Mutational analysis of a nanobody against a nuclear transport factor 2 family protein

A tryptophan on a β-strand, with acidic side chains and a hydrophobic patch nearby, was the most distinctive residue of the binding site. It belonged to the target, a nuclear transport factor 2 family protein from Alphaproteobacteria. All structures and binding outcomes described here were predictions, unsupported by any experimental measurement.

Target sequence: MRRDAELLDAIQTYFDALYTCDLALFDRIFHPACSLFDADEGRITVDPIADYRAVIAKRVSPASRGQDREDDIILIDWLSEKAATVKVRLRIHANIFIDHLCFARGEEGWRIVAKVWHLESVRA

Starting nanobody: QLQLVESGGGLVQAGGSMRLSCAASGSGRHSVMGWHRQAPGKQRELVAAIYSGRAFYDDSVKGRFTISRDNTKNTVYLQMNSLKVEDTAVYYCARLDWWPPYQEYWGQGTQVTVSS

A model of the two together, with the target as the first chain:
Amino acid sequence: MRRDAELLDAIQTYFDALYTCDLALFDRIFHPACSLFDADEGRITVDPIADYRAVIAKRVSPASRGQDREDDIILIDWLSEKAATVKVRLRIHANIFIDHLCFARGEEGWRIVAKVWHLESVRA
Amino acid sequence: QLQLVESGGGLVQAGGSMRLSCAASGSGRHSVMGWHRQAPGKQRELVAAIYSGRAFYDDSVKGRFTISRDNTKNTVYLQMNSLKVEDTAVYYCARLDWWPPYQEYWGQGTQVTVSS
């Protein structure tokens, strides 16, 4: 079965998009209707993907600073052969993020349709 | 315009204590504030950070340093106890506004010198 490999490639595209802040990779992996959610400051915050794209476009990338990568897949929880929730951890500068990424597979491949994130820790 | 204004550095004997403060003139969403230090000939390193009431520390300072924030004054403090000669460095206040828009702000630095 090649579907596990396809999802793993999609997850790697996500990591690469955030490490490089490459908008082409970003647009490949995020569905246009995606939203991001967090509750880190005590309220549920919702950010449509277009707003997140604008953040990525301005962010100084970890790659431009030569930072070591710390990308981890913690869990892949399959809903079906075309839908999975993926838990990941990644470093961006000093911040360690932990994400739930809701993936769905359509005609053009796997895309993220929802992201719930949390700043897990800040370290050197 | 956001300004980071640091104070509190100076000379102290090993085993002593010192408090650094950093006042900011603005606010942002998902701000991580903290202190970094740079000893001569070394890279700047994170010492402590605070985010939404949660404190984070480099292993070398855990149990000795305490970061806190006074939201009414928009000021971040670093209480440094049991100081060691190895803590000698220029200490910089920093604020990273993670979201949105992404912005990094740095203070001018304050010298902390720990004498034996």

Numbering ran sequentially along each chain, without an antibody scheme, making that tryptophan Trp117. Each round applied several mutations to the template, the best design so far.

(1) R54N+Y102F altered two binder loops. Arg54 in CDR2 had hydrogen-bonded to the backbone of target Leu119 and Glu120, and Tyr102 in CDR3 had rested against target Arg59 and Val60. Carrying these mutations, the binder was predicted to be severely impaired relative to the template. No reliable complex was obtained. Asparagine may have been too short to reach the strand, although the missing tyrosine hydroxyl could also have mattered.

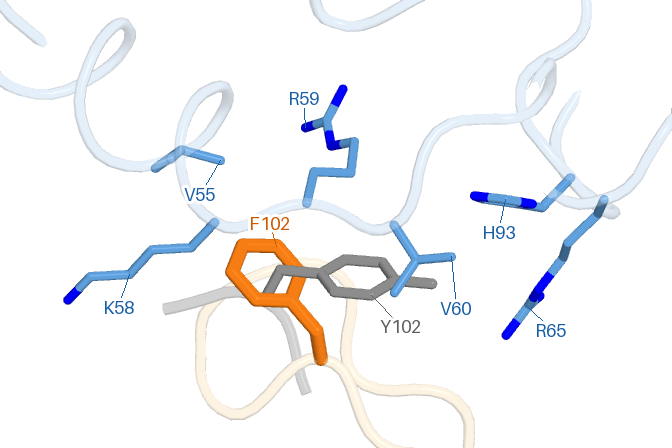
Y102F, with the old side chain in gray and the new in orange, beside target Arg59, Val60 and His93 in blue. These views use one predicted model apiece and draw its polar contacts as dashes; the text goes by what most predictions agree on, which may be fewer bonds.

(2) In Y51R+F56R+L96D, Tyr51 of CDR2 had hydrogen-bonded to target Asp40 and leaned on Leu119, binder Phe56 had covered target Ser121 and Val122, and Leu96 of CDR3 had lacked a stable contact. Were these mutations adopted, the target was expected to be held far more weakly. The binder could not be placed with confidence, perhaps because charged side chains replaced rings lying along the target strand.

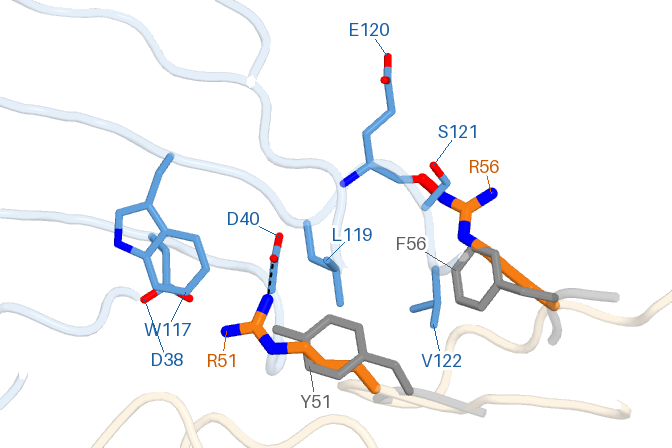
Y51R+F56R near target Asp40, Leu119, Ser121 and Val122.

(3) R29S+Y51H+R54I replaced Arg29 of CDR1, which had formed a salt bridge with target Asp47, together with the CDR2 partners of target Asp40, Leu119 and Glu120. The modelled complex was much weaker than the template's, and its geometry was uncertain. Serine carries no charge and the isoleucine side chain donates no hydrogen bond, so lost polar pairing was a plausible cause.

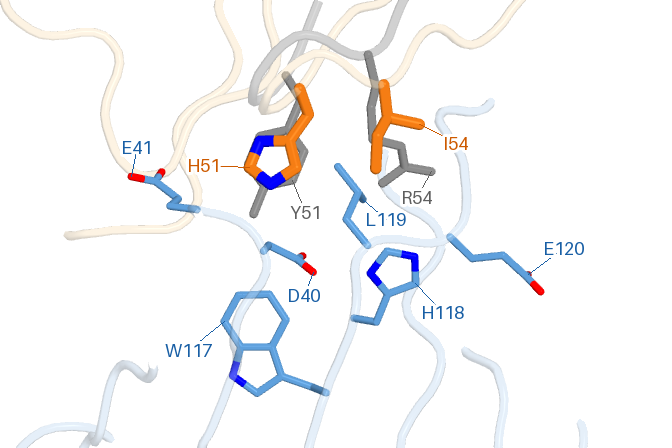
Y51H+R54I near target Asp40, Leu119 and Glu120.

(4) Y51G+S52T changed the binder's contacts with target Asp40, whose side chain had bonded to Tyr51 and whose backbone had bonded to Ser52. The pair was predicted to render the binder far less potent. No dependable binding mode emerged. Removal of the whole ring seemed the likelier cause, though threonine was not tested separately.

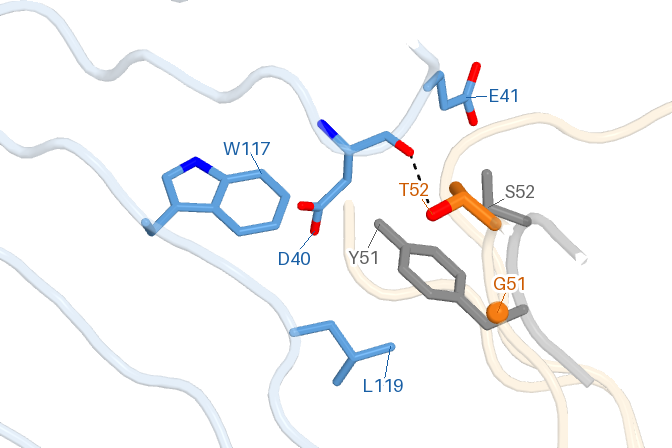
Y51G+S52T beside target Asp40, Glu41 and Leu119.

(5) H30R+W98F+Q103E+E104T spanned CDR1 and CDR3. His30 had engaged target Asp38, Glu41 and Trp117, and Trp98 had lain against target Arg59, Ile92 and Phe97. Glu104 had paired with target Arg65, whereas Gln103 had no regular partner. Introducing the set improved computed binding, and the variant became the template. Arg30 formed salt bridges with target Asp38 and Asp47, Phe98 met target Phe97 and Trp117, and neither Glu103 nor Thr104 held a contact. A cation among acids, or a smaller ring at position 98, may have outweighed the lost bridge to Arg65.

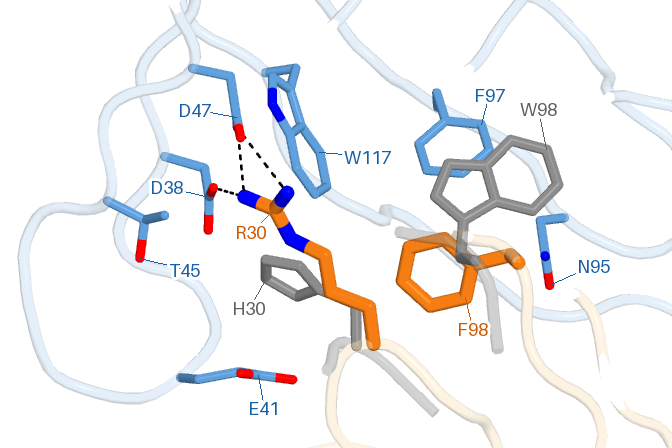
H30R+W98F among target Asp38, Asp47, Phe97 and Trp117.

(6) R30H+F98I+P101Y exchanged that bridging arginine, the ring against target Phe97 and Trp117, and a CDR3 proline without a lasting contact. Per the model, this probably enhanced recognition, and the mutations were carried forward. His30 hydrogen-bonded to target Asp38 and Glu41 and fitted against Thr45 and Trp117. Ile98 retained target Phe97, Tyr101 reached target Lys58, and binder Trp99 gained contact with target Asp47 and Asp51. A closer fit apparently compensated for the salt bridges, though no one mutation could be credited.

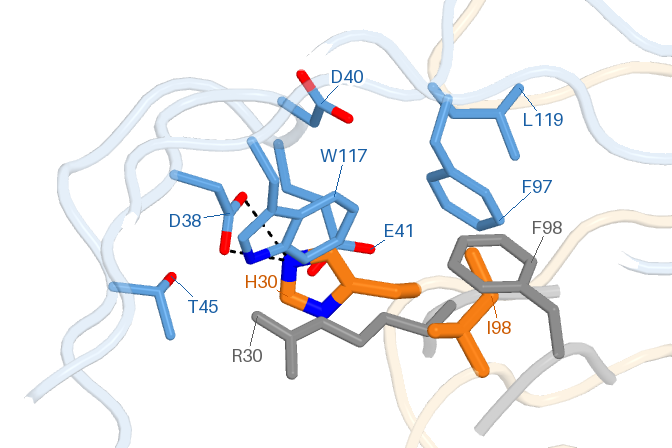
R30H+F98I among target Asp38, Glu41, Thr45, Phe97 and Trp117.

(7) Y51T+S52G+R54S+Y102G shortened the CDR2 residues facing target Asp40 and His118 to Glu120. It also removed Tyr102, which by then lay among target Arg59, Ile92, His93 and Phe97, hydrogen-bonding to Asn95 and the Ile92 backbone. With these mutations, the binder was greatly impaired in predicted binding. No trustworthy arrangement was found, presumably because both loops had surrendered so much contact surface.

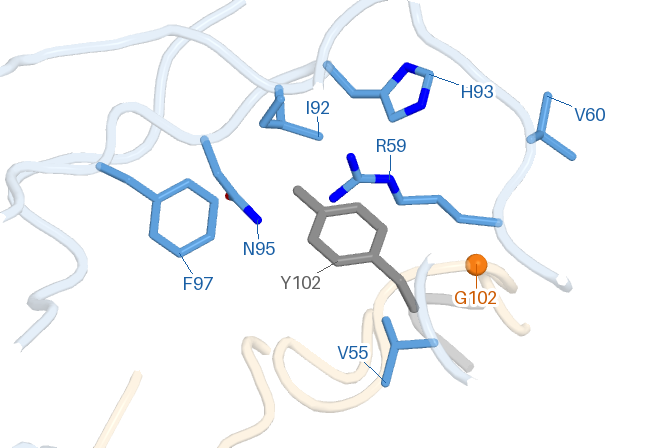
Y102G, laid onto the earlier design's pose, near target Arg59, Ile92, Asn95 and Phe97.

(8) Y51K+Y102L replaced the binder tyrosines bonded to target Asp40 and Asn95, respectively. If it were adopted, the predicted hold on the target would be far weaker. The binder's position was left unresolved. Lysine can pair with aspartate and leucine is hydrophobic, but neither combines a flat ring with a hydroxyl, as these sites may have required.

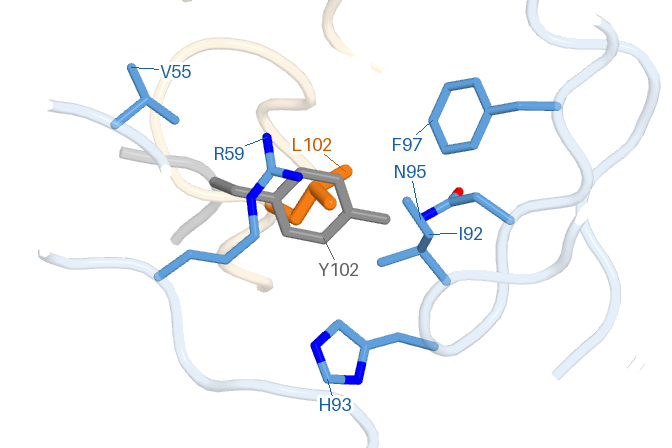
Y102L beside target Arg59, Ile92, His93, Asn95 and Phe97.

(9) Before V32T+L96E+W99Y+Y101F, Val32 of CDR1 had contacted target Val122, Leu96 had grazed target Asn95, and Tyr101 had met target Lys58. Trp99 had spread across target Leu36, Asp47, Asp51, Tyr52 and Val55. The variant's complex was computed to be much looser than the template's. Tyr99 hydrogen-bonded to Asp47 but otherwise kept only Val55, and Thr32 scarcely reached Val122. Glu96 bonded to Asn95, and Phe101 stayed on Lys58. The new hydrogen bonds probably could not repay the lost nonpolar contact.

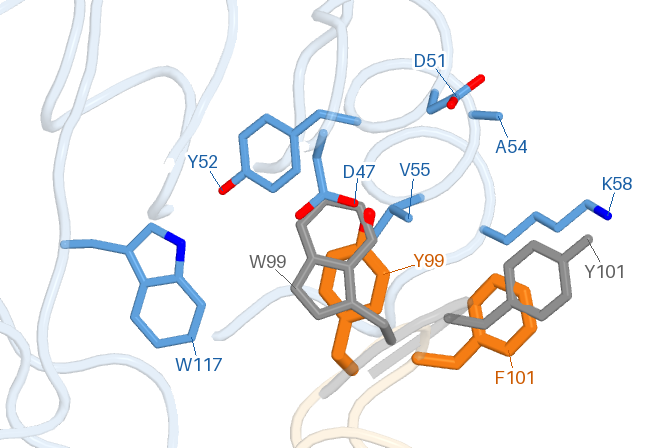
W99Y+Y101F against target Asp47, Tyr52, Val55 and Lys58.

(10) Y51T+Y102F changed the tyrosine lying on target Asp40 and Leu119 and the one bonded to target Ile92 and Asn95. It was expected to leave the binder far less potent than the template. Thr51 lost Asp40 and only brushed Leu119, while Phe102 remained among the same neighbours without the hydrogen bonds. Either loss could have been responsible.

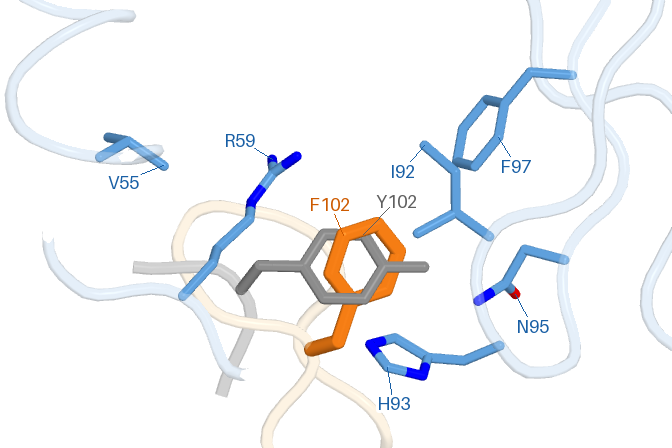
Y102F among target Arg59, Ile92, His93, Asn95 and Phe97.

(11) H30Y+A55G+Y101R affected the histidine set among target Asp38, Glu41, Thr45 and Trp117, a CDR2 alanine with no persistent contact, and the tyrosine on target Lys58. Its introduction brought a decline in modelled binding. Tyr30 kept the bond to Asp38 but lost Thr45 and a hydrogen bond to Glu41. Arg101 still touched Lys58, Gly55 added no contact, and binder Trp99 lost target Asp51. The larger ring at position 30 may have fitted less well.

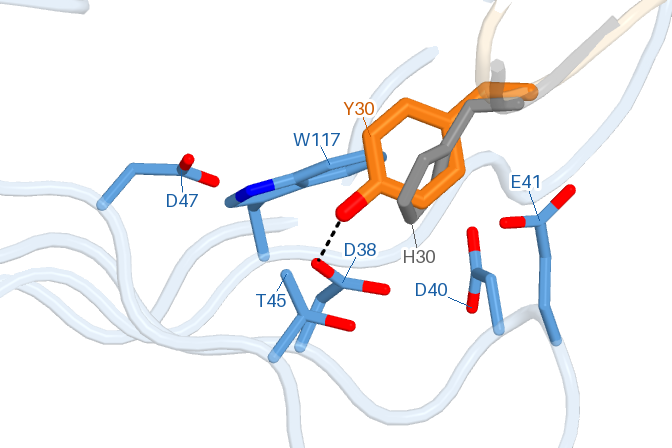
H30Y beside target Asp38, Glu41, Thr45 and Trp117.

(12) V32I+Y101A enlarged the valine facing target Val122 and trimmed the tyrosine facing target Lys58. According to the model, recognition was probably enhanced, and this variant became the template. Ile32 lay against target Leu119 instead, Ala101 still contacted Lys58, and binder Ile98 gained target Trp117. The extra carbon at position 32 plausibly filled the hydrophobic patch better, while a ring at position 101 appeared dispensable.

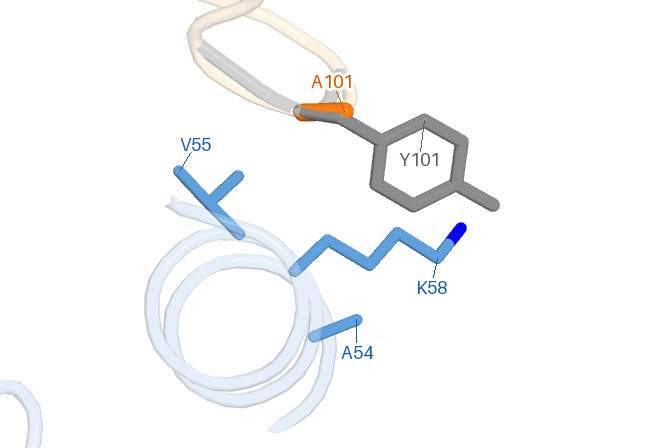
Y101A next to target Ala54, Val55 and Lys58.

(13) I32T+A101F changed the same positions, then in contact with target Leu119 and Lys58. Bearing this pair, the binder was predicted to be heavily impaired. Thr32 only skimmed target Leu119 and Val122, while Phe101 kept Lys58. Binder His30, Ile98 and Trp99 lost target Thr45, Trp117 and Leu36, respectively. A small polar residue probably suited the hydrophobic patch poorly, but here, as in round 9, Thr32 came with Phe101, so their effects were inseparable.

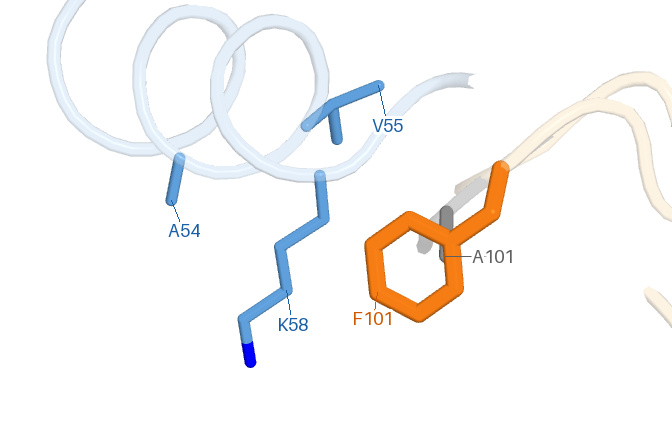
A101F next to target Ala54, Val55 and Lys58.

(14) In S31D+I32V+I98W+E103R, Ser31 had lightly touched target Glu41, Ile32 had met target Leu119, Ile98 had adjoined target Phe97 and Trp117, and Glu103 had lacked a partner. With the set adopted, the target was expected to be held much more weakly. Val32 returned to target Val122, Trp98 kept both aromatic neighbours, and Asp31 and Arg103 made no stable contact. Binder His30 lost close contact with target Asp38 and Thr45, as did Trp99 with target Leu36. Repulsion between Asp31 and the acidic surface, or crowding by Trp98, may have contributed.

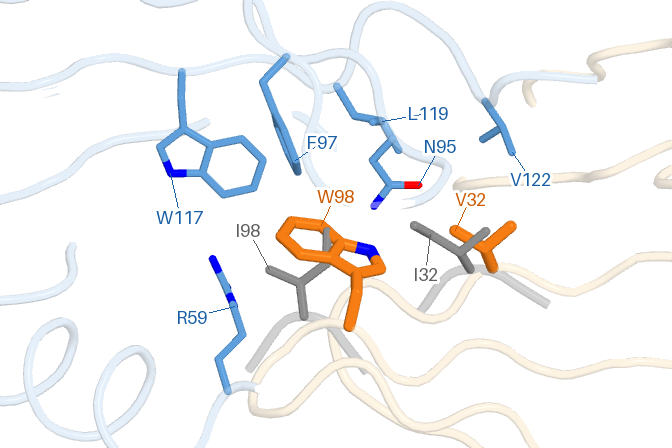
I32V+I98W near target Phe97, Trp117, Leu119 and Val122.

(15) H30Y+I98F enlarged two binder residues touching target Trp117, the first also contacting Asp38, Glu41 and Thr45, the second Phe97. The resulting complex was predicted to be less tight than the template's. Tyr30 again lacked Thr45, Phe98 kept the isoleucine's partners, and binder Trp99 lost target Leu36 and Asp51. The resemblance to round 11 suggested that bulk at position 30 disturbed Trp99, although H30Y was never tested alone.

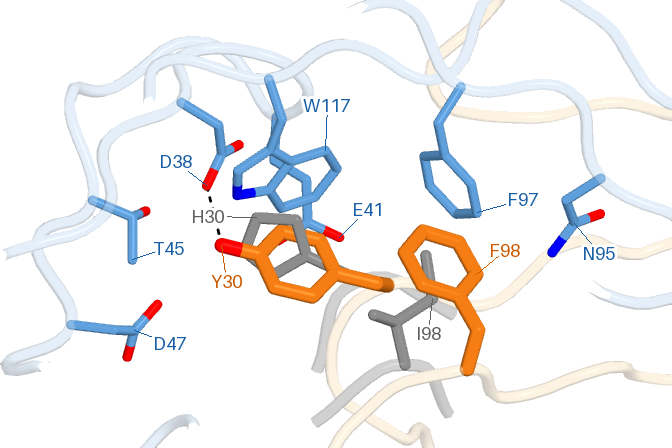
H30Y+I98F among target Asp38, Thr45, Phe97 and Trp117.

(16) Y51L+R54Q replaced the CDR2 residues hydrogen-bonded to target Asp40 and to the backbone of Leu119 and Glu120. The mutations were computed to make the binder far less potent, and no credible complex was found. Leucine has no hydroxyl and glutamine is shorter than arginine, so the loop probably lost its polar anchoring.

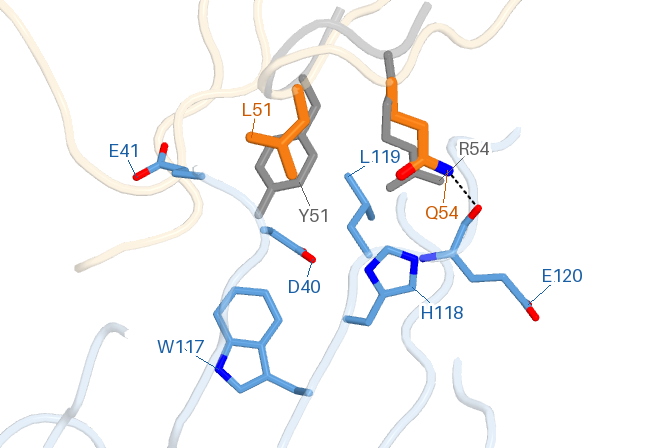
Y51L+R54Q near target Asp40, Leu119 and Glu120.

The best design was the template from round 12, which was predicted to bind far better than the starting nanobody and had a confidently modelled interface. It carried V32I+W98I+P101A+Q103E+E104T, position 30 having returned to histidine.

Final sequence: QLQLVESGGGLVQAGGSMRLSCAASGSGRHSIMGWHRQAPGKQRELVAAIYSGRAFYDDSVKGRFTISRDNTKNTVYLQMNSLKVEDTAVYYCARLDIWPAYETYWGQGTQVTVSS

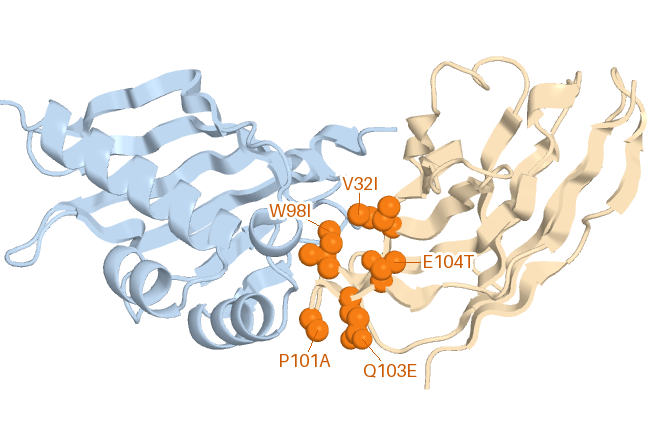
The whole final complex, with the target in pale blue, the binder in pale orange and the side chains that differ from the start as orange spheres.

Overall, the predictions favored a binder that offered hydrogen bonds to the target's acids and moderately sized aliphatic groups to its hydrophobic patch. In CDR1, this meant Arg29 opposite target Asp47, His30 among target Asp38, Glu41, Thr45 and Trp117, and Ile32 on target Leu119. In CDR2, it meant Tyr51 and Ser52 at target Asp40, with the long Arg54 and aromatic Phe56 along the target strand from Leu119 to Val122. In CDR3, it meant Ile98 against target Phe97 and Trp117, the broad ring of Trp99 reaching from target Leu36 to Val55, a small residue sufficing at position 101, and Tyr102 bonded to target Ile92 and Asn95.

The predictions disfavored every variant that replaced binder Tyr51, Arg54, Trp99 or Tyr102, as well as those with tyrosine at position 30, threonine at 32 with phenylalanine at 101, or an acid at 31 or 96. Because mutations always came in combination, each positional preference remained an inference.